Minibinder variants against (+)-neomenthol dehydrogenase

The binder covers a broad surface of (+)-neomenthol dehydrogenase from flowering plants (Mesangiospermae), made up of a β-strand, the helices that flank it and another strand near the N terminus. The binder itself has 76 residues, arranged as two strands, two helices and their connecting loops. All structures and binding outcomes here are computational estimates, and none has been measured.

Target sequence: MGHKEKAKERKDKRLQEISLLRTIPYADHQSEFGDWLKENYGGLDILVNNAGVNFNFGSNNSVEHANLVIETNYFGTKRMIEAMIPLMKPSSAGGRIVNVSSRLGRLNGKRNRLENEELKEKLSNIETLTEELIDDMVATFLKQVEDGTWKSGGWPPTFTDYSMSKLAVNAYTRFMAHKLSERPDGEKIFINSYCPGWVKTALTGYAGSVSVEDGADSGVWLSLLPDQAITGKFFAERREINF

Starting binder sequence: MPPYRSLSFFRGVPRDDDDRFVIVLRSPRPFSPEDERRLVDVLAALFRGEAASADDLYDALKPLLAPPFRVFDPDA

A model of the two together, with the target as the first chain:
């Protein structure tokens, strides 16, 4: 069998199977991973961002933990989205990005919310919601953690560094949904976030009341959702809820 | 609606040489209800957060990825 025939046979076999690739260290090799993904799979259809660390079961928003939580949950998600968007395949169905977030990151949560009304107004208005606004918000929070002044900064009172990281993810989801809506028809990408609930995981110290399978359900549902009109929204238990 | 044939799960973004994962799942056809349940199990395994390395995560996911799911070696 010739080289081209063997390559075609391997490509055809891959197209008939669901496959898992081990993670490639993407920070220094994103273009190589992207090229490989495009060459072998034609690009990406669905991205699920499951970045989530939380140290509040043993800390009070220490400088070290707040930086790690924000860097992992927000900036890590942001960088992955930015790297993968150029690799998302054009299709009439549109691409899907699903960010695993939290009710603790709600702008208008009943018991855990941002109390800075001016900032809240800017984050809730698509005309003033920018990437810079979100980045400045988390930078201001981190500076106040470093200075020891964050408790008076109007930040969400519960698991504050984690809550801020997920608020940033939710806000970024809305920002990116608006930005991505400017793409041509056939190149749309729909991006949403969701709360998996209080899941029995290492992140919750196994204290949650939600099974890992139930926590994953809405993420898979959003990933496979046929409705092209749903973007920039926040979900729990397969239902849209207020950000 | 056209089928979704590739899906990536991302777990964490390390600062340097740590175990950030991009898991690519690909199907030549629309995901069936059985495939959807397996996708839930994959994401659930990521939620558990017990893996200390890429190899540990791979070992935890491997039983969930039995046929029709398969693991491709990127070096093959």
């Amino acid at each position: 069998m010739g080289h081209k025939e063997k390559a075609k046979e391997r490509k055809d076999k891959r197209l008939q199977e669901i496959s898992l690739l081990r993670t490639i260290p993407y920070a220094d090799h994103q273009s190589e991973f992207g090229d490989w993904l495009k060459e072998n799979y034609g690009g990406l259809d669905i991205l699920v961002n499951n970045a989530g660390v939380n140290f509040n079961f043993g800390s009070n928003n220490s400088v070290e933990h707040a930086n790690l939580v924000i860097e992992t949950n927000y900036f890590g998600t942001k960088r992955m989205i930015e790297a993968m968007i150029p690799l998302m395949k054009p299709s009439s169905a549109g691409g899907r990005i699903v960010n695993v977030s939290s009710r603790l990151g709600r702008l208008n949560g009943k018991r855990n919310r941002l109390e800075n009304e001016e900032l809240k107004e800017k984050l809730s208005n698509i005309e003033t919601l920018t990437e810079e606004l979100i980045d400045d918000m988390v930078a201001t929070f981190l500076k106040q953690v470093e200075d020891g002044t964050w408790k008076s900064g109007g930040w969400p009172p519960t698991f504050t560094d984690y809550s801020m990281s997920k608020l940033a993810v939710n806000a970024y989801t809305r920002f990116m949904a608006h930005k991505l809506s400017e793409r041509p028809d056939g190149e749309k990408i729909f991006i949403n976030s969701y709360c998996p609930g209080w899941v029995k995981t290492a992140l919750t110290g196994y204290a949650g009341s939600v099974s890992v399978e139930d926590g994953a359900d809405s993420g898979v549902w959003l990933s496979l959702l046929p409705d092209q009109a749903i973007t920039g929204k926040f979900f729990a238990e397969r239902r849209e809820i207020n950000f | 609606m056209p089928p979704y044939r590739s899906l990536s799960f991302f777990r964490g973004v390390p600062r340097d040489d740590d175990d950030r994962f991009v898991i690519v799942l690909r199907s030549p056809r629309p995901f069936s209800p059985e495939d959807e349940r397996r996708l839930v199990d994959v994401l659930a395994a990521l939620f558990r957060g017990e893996a200390a390395s890429a190899d540990d995560l791979y070992d935890a996911l491997k039983p969930l990825l039995a046929p029709p799911f398969r693991v491709f070696d990127p070096d093959a």

Each variant is compared with the parent, meaning the best design so far, and its substitutions are carried forward only if it becomes the new parent.

Arg70→Leu, in the binder's C-terminal loop, lowers predicted affinity. In the parent, the arginine lies against target Glu17 and forms a salt bridge with it, while its backbone pairs with target Ile18 and Leu20. Leucine cannot offer that charge pairing, a plausible cause of the loss, but the variant is placed too uncertainly for its contacts to be read.

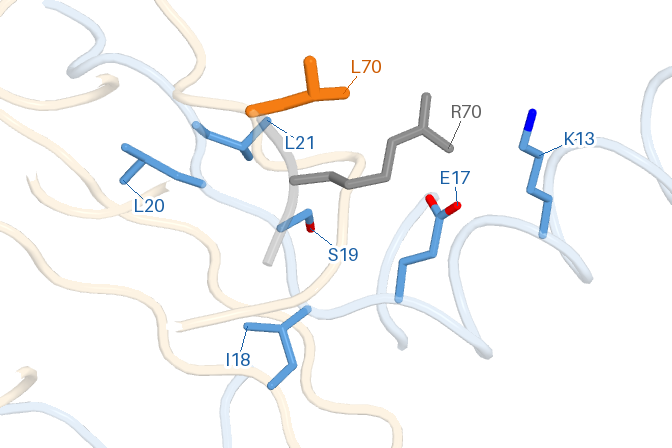
Arg70→Leu overlaid on the parent's pose near target Glu17, Ile18 and Leu20, with the old side chain gray, the new one orange and target residues blue. Only one of the repeated predictions is pictured each time, with dashes for its possible hydrogen bonds; the text follows the consensus of the predictions, so the two can differ.

Gly12→Pro, in the loop after the binder's first strand, gives higher predicted affinity. Glycine only grazes target Asn50, Ala51 and Thr72, whereas proline rests against Thr72. Elsewhere, binder Pro3 and Tyr4 gain contacts around target Ala93 and Gly94, and some packing on target Ile18 and Leu20 is lost. Replacing a flexible glycine may steady the loop as it leaves the strand. This variant becomes the parent.

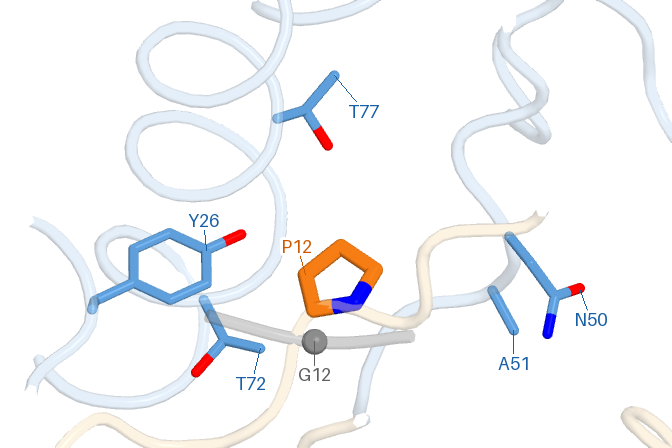
Gly12→Pro beside target Asn50, Ala51, Thr72 and Thr77.

With Ser6→Thr, in the first strand, predicted affinity is essentially unchanged. Both residues pair through the backbone with target Asp45 and Ile46. Threonine gives up serine's side-chain hydrogen bonds to Asp45 and, with its extra methyl group, packs against target Tyr41 and Leu44. The exchange appears to be an even one, and the parent stays.

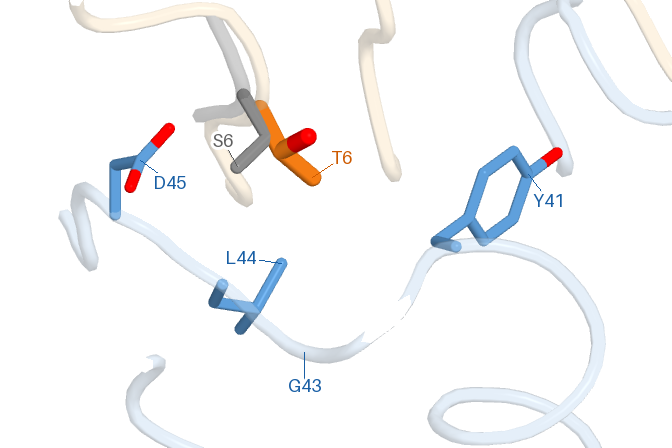
Ser6→Thr with target Tyr41, Gly43, Leu44 and Asp45.

Phe10→Ser, further along that strand, raises predicted affinity. Backbone pairing with target Val48 and Asn50 survives, as does contact with target Met80, and the serine adds a hydrogen bond to target Asn49. The following loop also adjusts, with the backbone of binder Val13 now bonding to target Arg79. A small polar side chain may suit this partly polar spot better than a bulky ring. Ser10 joins Pro12 in the parent.

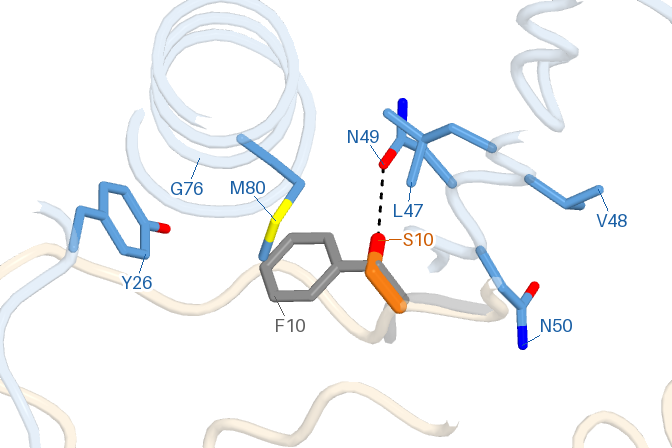
Phe10→Ser among target Val48, Asn49, Asn50 and Met80.

For Arg26→Pro, in the binder's second strand, predicted affinity is lower. Arginine lies against target Tyr41, but proline keeps no lasting contact, and the binder shifts on the surface. Proline lacks both arginine's reach and a backbone NH, so the cost could come from the lost packing, a distorted strand or both.

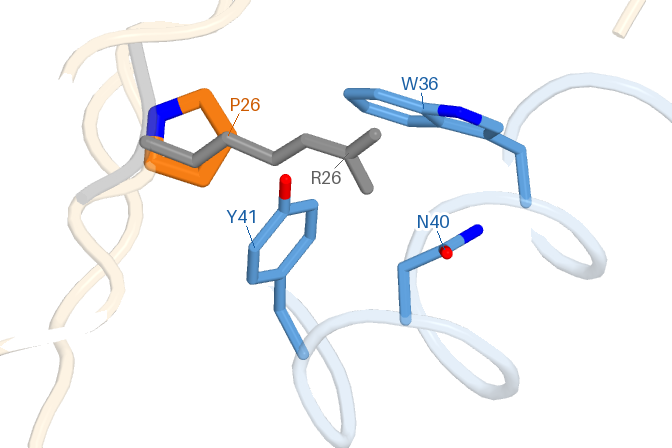
Arg26→Pro near target Trp36, Asn40 and Tyr41.

Leu43→Val, in the binder's first helix, makes predicted affinity much lower. The leucine reaches target Ala216 on a facing helix, and the variant has no reliable placement. Valine is shorter and β-branched, so it may fall short of that surface while also being less comfortable in a helix.

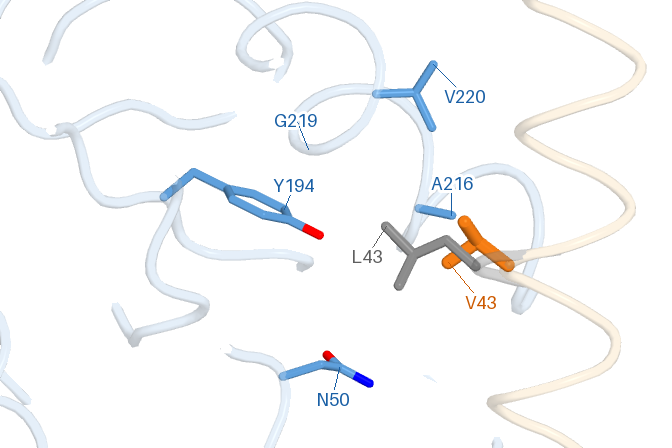
Leu43→Val facing target Ala216, Gly219 and Val220.

Pro12→Glu leaves predicted affinity about where it was. In the current parent, this loop proline sits against target Ala51, Gly76 and Thr77. Glutamate only skims the area, and the hydrogen bond from binder Val13 to target Arg79 disappears. Proline's packing therefore seems dispensable, and its earlier benefit may have come mostly from removing glycine. Pro12 is retained.

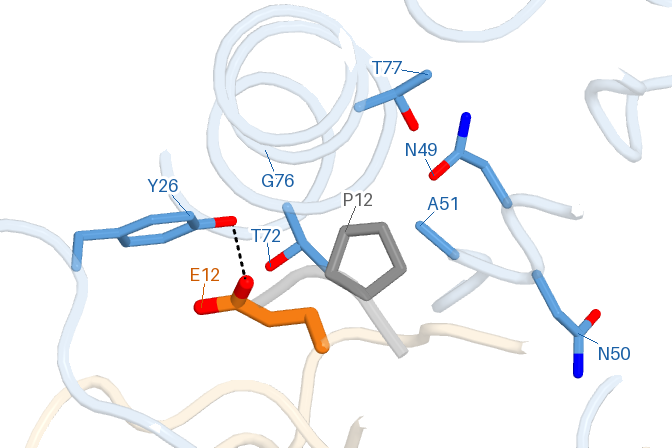
Pro12→Glu near target Ala51, Thr72, Gly76 and Thr77.

Together, Phe31→Tyr, Leu43→Phe and Ala66→Asn give far lower predicted affinity. In the parent, loop residue Phe31 brushes target Ile46 and Leu224, Leu43 meets target Ala216, and loop residue Ala66 has no consistent partner. The new complex is too uncertain to interpret. A ring at binder position 43 might crowd the facing helix, which would fit a need for leucine's size and shape, but the effects of these substitutions cannot be separated.

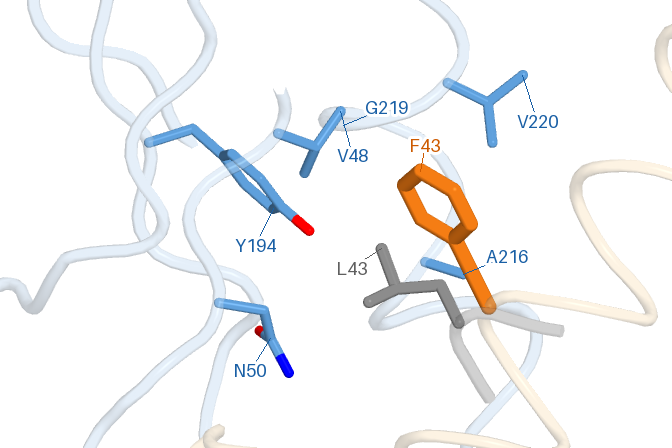
Leu43→Phe with target Val48, Asn50, Tyr194, Ala216 and Val220.

Leu65→Tyr, in the loop after the binder's second helix, has little effect on predicted affinity. Leucine touches target Ile18, while tyrosine finds no stable partner. That hydrophobic contact apparently contributes little, and the parent is unchanged.

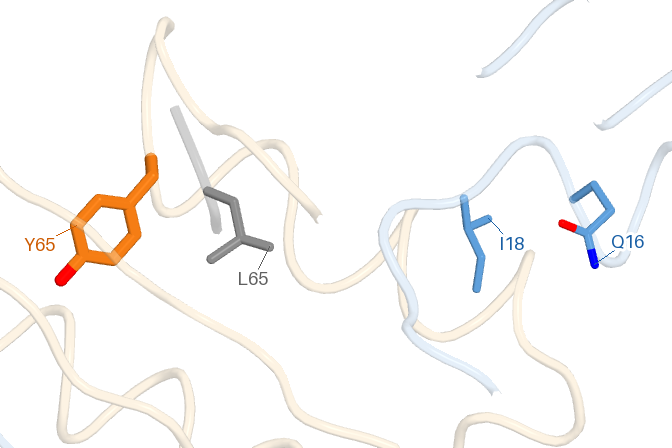
Leu65→Tyr near target Gln16 and Ile18.

With Pro67→Val, in the same loop, predicted affinity is sharply lower. The proline has no persistent contact with the target, and the variant cannot be positioned with confidence, so contacts do not explain the result. One possibility is that proline's restricted backbone helps this loop hold its shape.

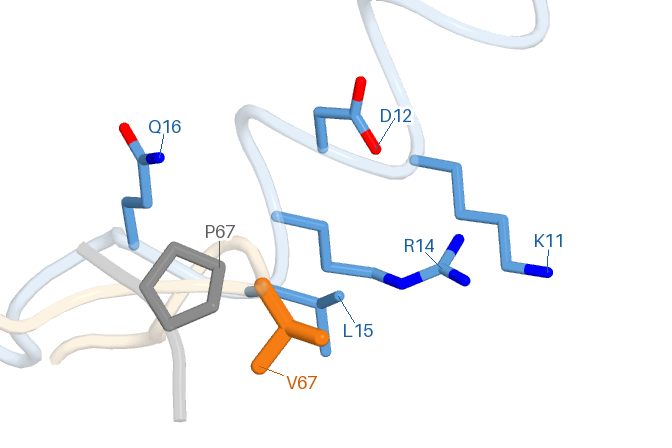
Pro67→Val overlaid on the parent's pose, with target Arg14, Leu15 and Gln16.

Phe9→Ala, in the first strand, yields much lower predicted affinity. Phenylalanine packs against target Val48, in the strand with which the binder pairs, and no dependable arrangement emerges for the alanine variant. Cutting the ring back to a methyl group probably leaves a hydrophobic gap at the interface, within the binder or both.

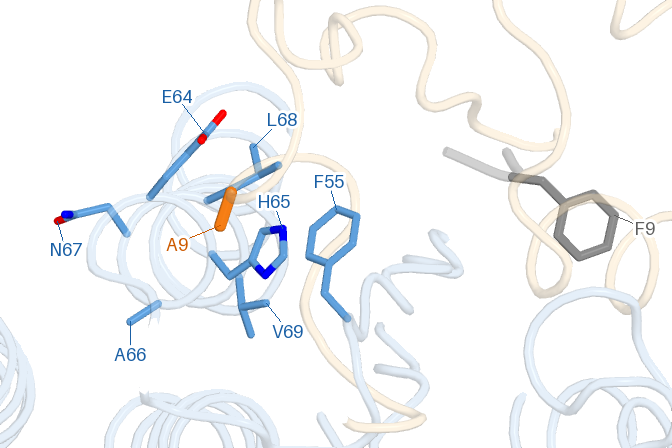
Phe9→Ala overlaid on the parent's pose, with target Phe55, His65, Leu68 and Val69.

Ser6→Thr, Leu7→Ile and Arg11→Ile, all in the first strand, together give higher predicted affinity. Thr6 keeps the backbone pairing with target Asp45 and Ile46, trading side-chain hydrogen bonds for contact with target Leu44. Ile7 covers target Ile46 and Val48 as leucine did, and Ile11, like arginine, scarcely reaches target Asn50. The binder shifts, bringing its Pro2 onto target Leu225 and its Arg20 onto target Gly76, while its Tyr4 loses hydrogen bonds to target Ala93 and Arg96.

The new residues are all β-branched, a shape that favors strands, so a better-organized strand is a reasonable inference. Ser6→Thr alone was neutral in an earlier parent, and no single substitution can be credited. All three pass into the new parent.

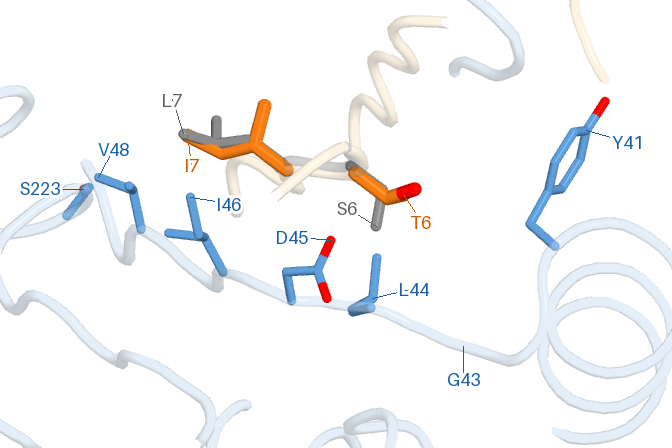
Ser6→Thr and Leu7→Ile along target Leu44, Asp45, Ile46 and Val48.

Asp19→Arg, in the loop between the binder's strands, lowers predicted affinity. Aspartate has no regular target contact, and arginine only brushes the target from Arg22 to Pro25. Binder Tyr4 regains its bonds to target Ala93 and Arg96 but leaves target Leu224, and binder Val22 leaves target Phe33. A positive charge near target Arg22 may be unfavorable, though such faint contacts do not establish it.

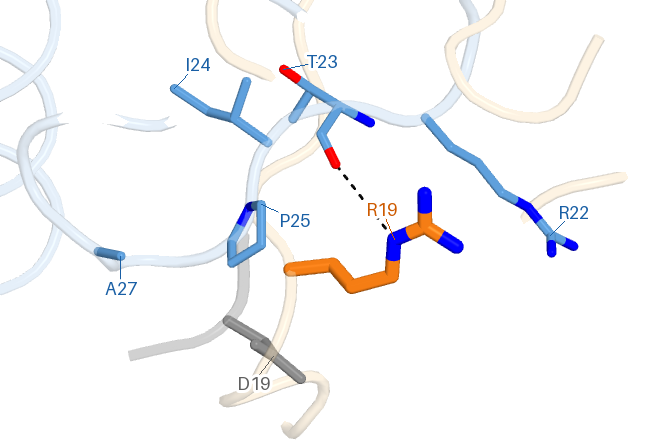
Asp19→Arg beside target Arg22, Thr23, Ile24 and Pro25.

For Glu36→Phe, in the first helix, predicted affinity comes out lower. Glutamate rests on target Leu224 and forms a salt bridge with target Arg238. Phenylalanine lies instead against target Asp217, Val220 and Trp221. The new ring packing seems not to repay the lost charge pair, perhaps partly because it covers an acidic residue.

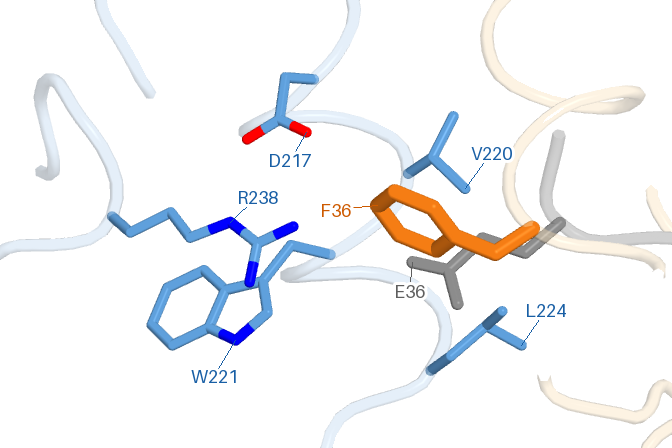
Glu36→Phe with target Asp217, Val220, Trp221, Leu224 and Arg238.

Combining Thr6→Asp in the first strand with Val40→Leu and Phe47→Met in the first helix makes predicted affinity far lower. Asp6 puts a negative charge close to target Asp45. Leu40 stays on target Glu213 but exchanges target Val220 for Ala216 and Asp217. Met47 keeps the ring's contacts with target Pro196, Gly215 and Ala216 and loses those with Asn50, Val100 and Val212. Charge repulsion and altered helix packing are both plausible causes.

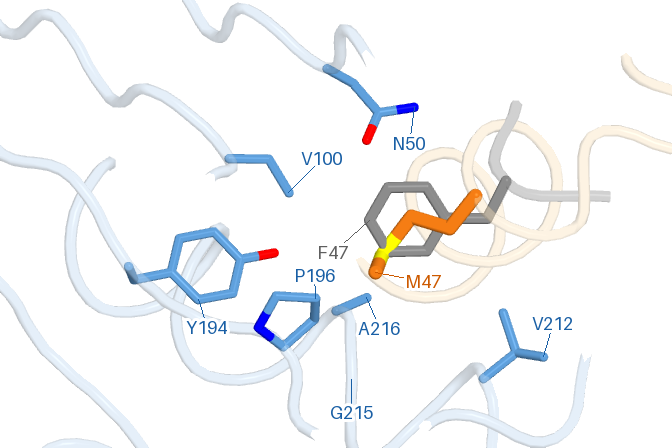
Phe47→Met among target Asn50, Val100, Pro196, Val212 and Ala216.

Leu39→Phe, Val40→Leu and Phe47→Met, all in the first helix, give much lower predicted affinity. Where Leu39 meets only target Val220, Phe39 also reaches target Val48, Ser223 and Leu224. Leu40 lies on target Ala216 and Val220, and Met47 again covers only part of the ring's site. The binder moves, and its Pro2 and Pro3 lose packing at target Leu225, Pro226 and Ala93. Extra bulk on this helix face may push the binder out of position even as it adds local contacts.

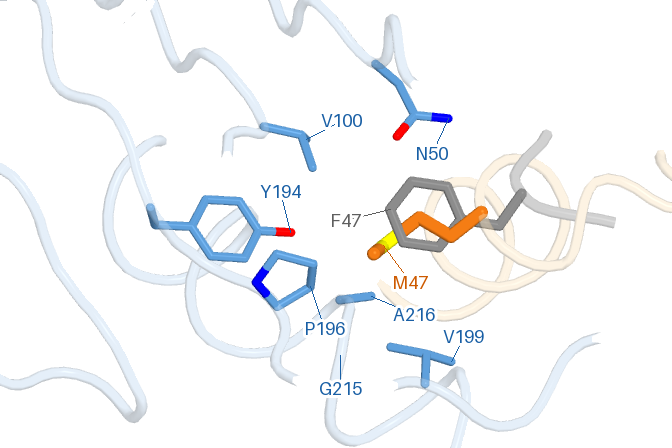
Phe47→Met near target Tyr194, Pro196, Val199, Gly215 and Ala216.

Ile23→Pro, in the second strand, results in lower predicted affinity. Isoleucine packs against target Leu20, whereas proline makes only glancing contact with target Leu21, and neighboring binder Val22 loses target Phe33. As at binder position 26, proline probably both removes useful packing and disturbs the strand.

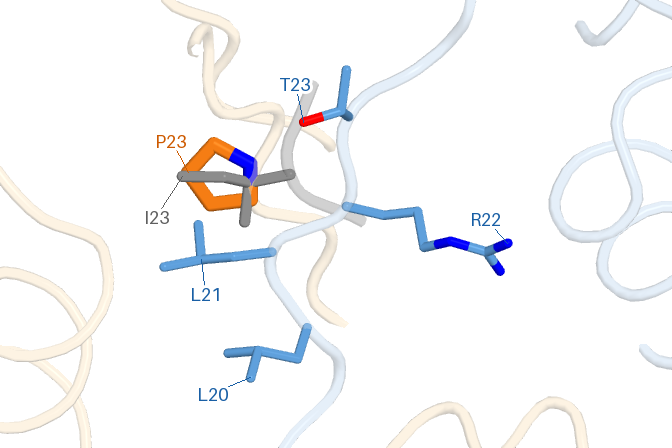
Ile23→Pro alongside target Leu20, Leu21, Arg22 and Thr23.

Phe47→Met on its own leaves predicted affinity roughly level with the parent, which is kept. Methionine holds target Pro196, Gly215 and Ala216 while releasing Asn50, Val100 and Val212, so a flexible hydrophobic side chain appears sufficient here. The large losses in the combinations containing Met47 therefore seem to involve their other substitutions. Val40→Leu is common to both and is a suspect, but it is never tested alone.

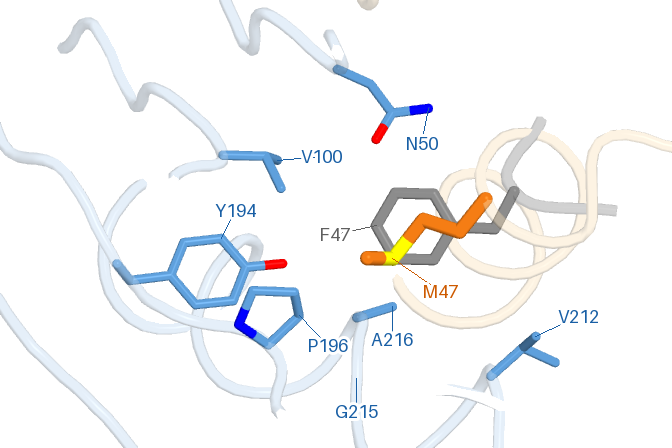
Phe47→Met with target Val100, Pro196, Val212, Gly215 and Ala216.

The best design overall carries Ser6→Thr, Leu7→Ile, Phe10→Ser, Arg11→Ile and Gly12→Pro. Its predicted affinity is far higher than that of the starting binder, and its interface is modelled with confidence.

Final binder sequence: MPPYRTISFSIPVPRDDDDRFVIVLRSPRPFSPEDERRLVDVLAALFRGEAASADDLYDALKPLLAPPFRVFDPDA

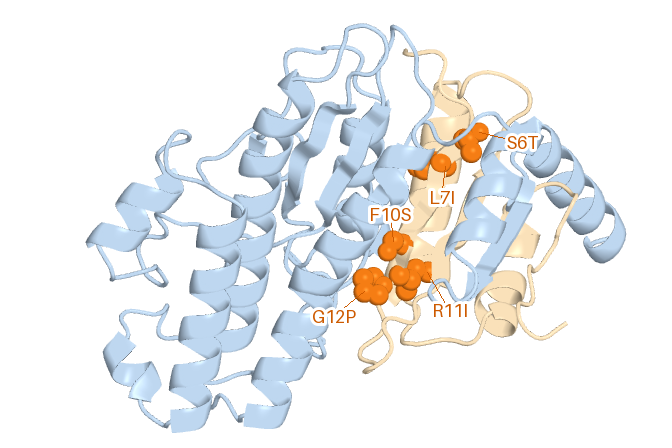
The whole final complex, with the target pale blue, the binder pale orange and the side chains that differ from the start shown as orange spheres.

Against this target, the predictions favor a binder strand that pairs its backbone with target Asp45 to Asn50, and every retained substitution lies in or just after that strand. They favor β-branched residues at binder positions 6, 7 and 11 as a group, a large hydrophobic side chain at 9, a small polar one at 10, and proline or glutamate at 12. In the final model, binder Ser10 touches target Asn49 without a hydrogen bond, so its size may matter as much as its hydroxyl.

On the binder's first helix, the predictions favor leucine at 43 against target Ala216, phenylalanine or methionine at 47 against target Pro196, and glutamate at 36 opposite target Arg238. Elsewhere they favor keeping binder Ile23 on target Leu20, binder Arg26 on target Tyr41, binder Arg70 paired with target Glu17, and the loop proline at binder position 67. They argue against proline in the second strand, smaller side chains at binder positions 9 and 43, and arginine at 19. With less certainty, because these appear only in combinations, they also disfavor an acid at binder position 6 and added bulk at 39, 40 or 43.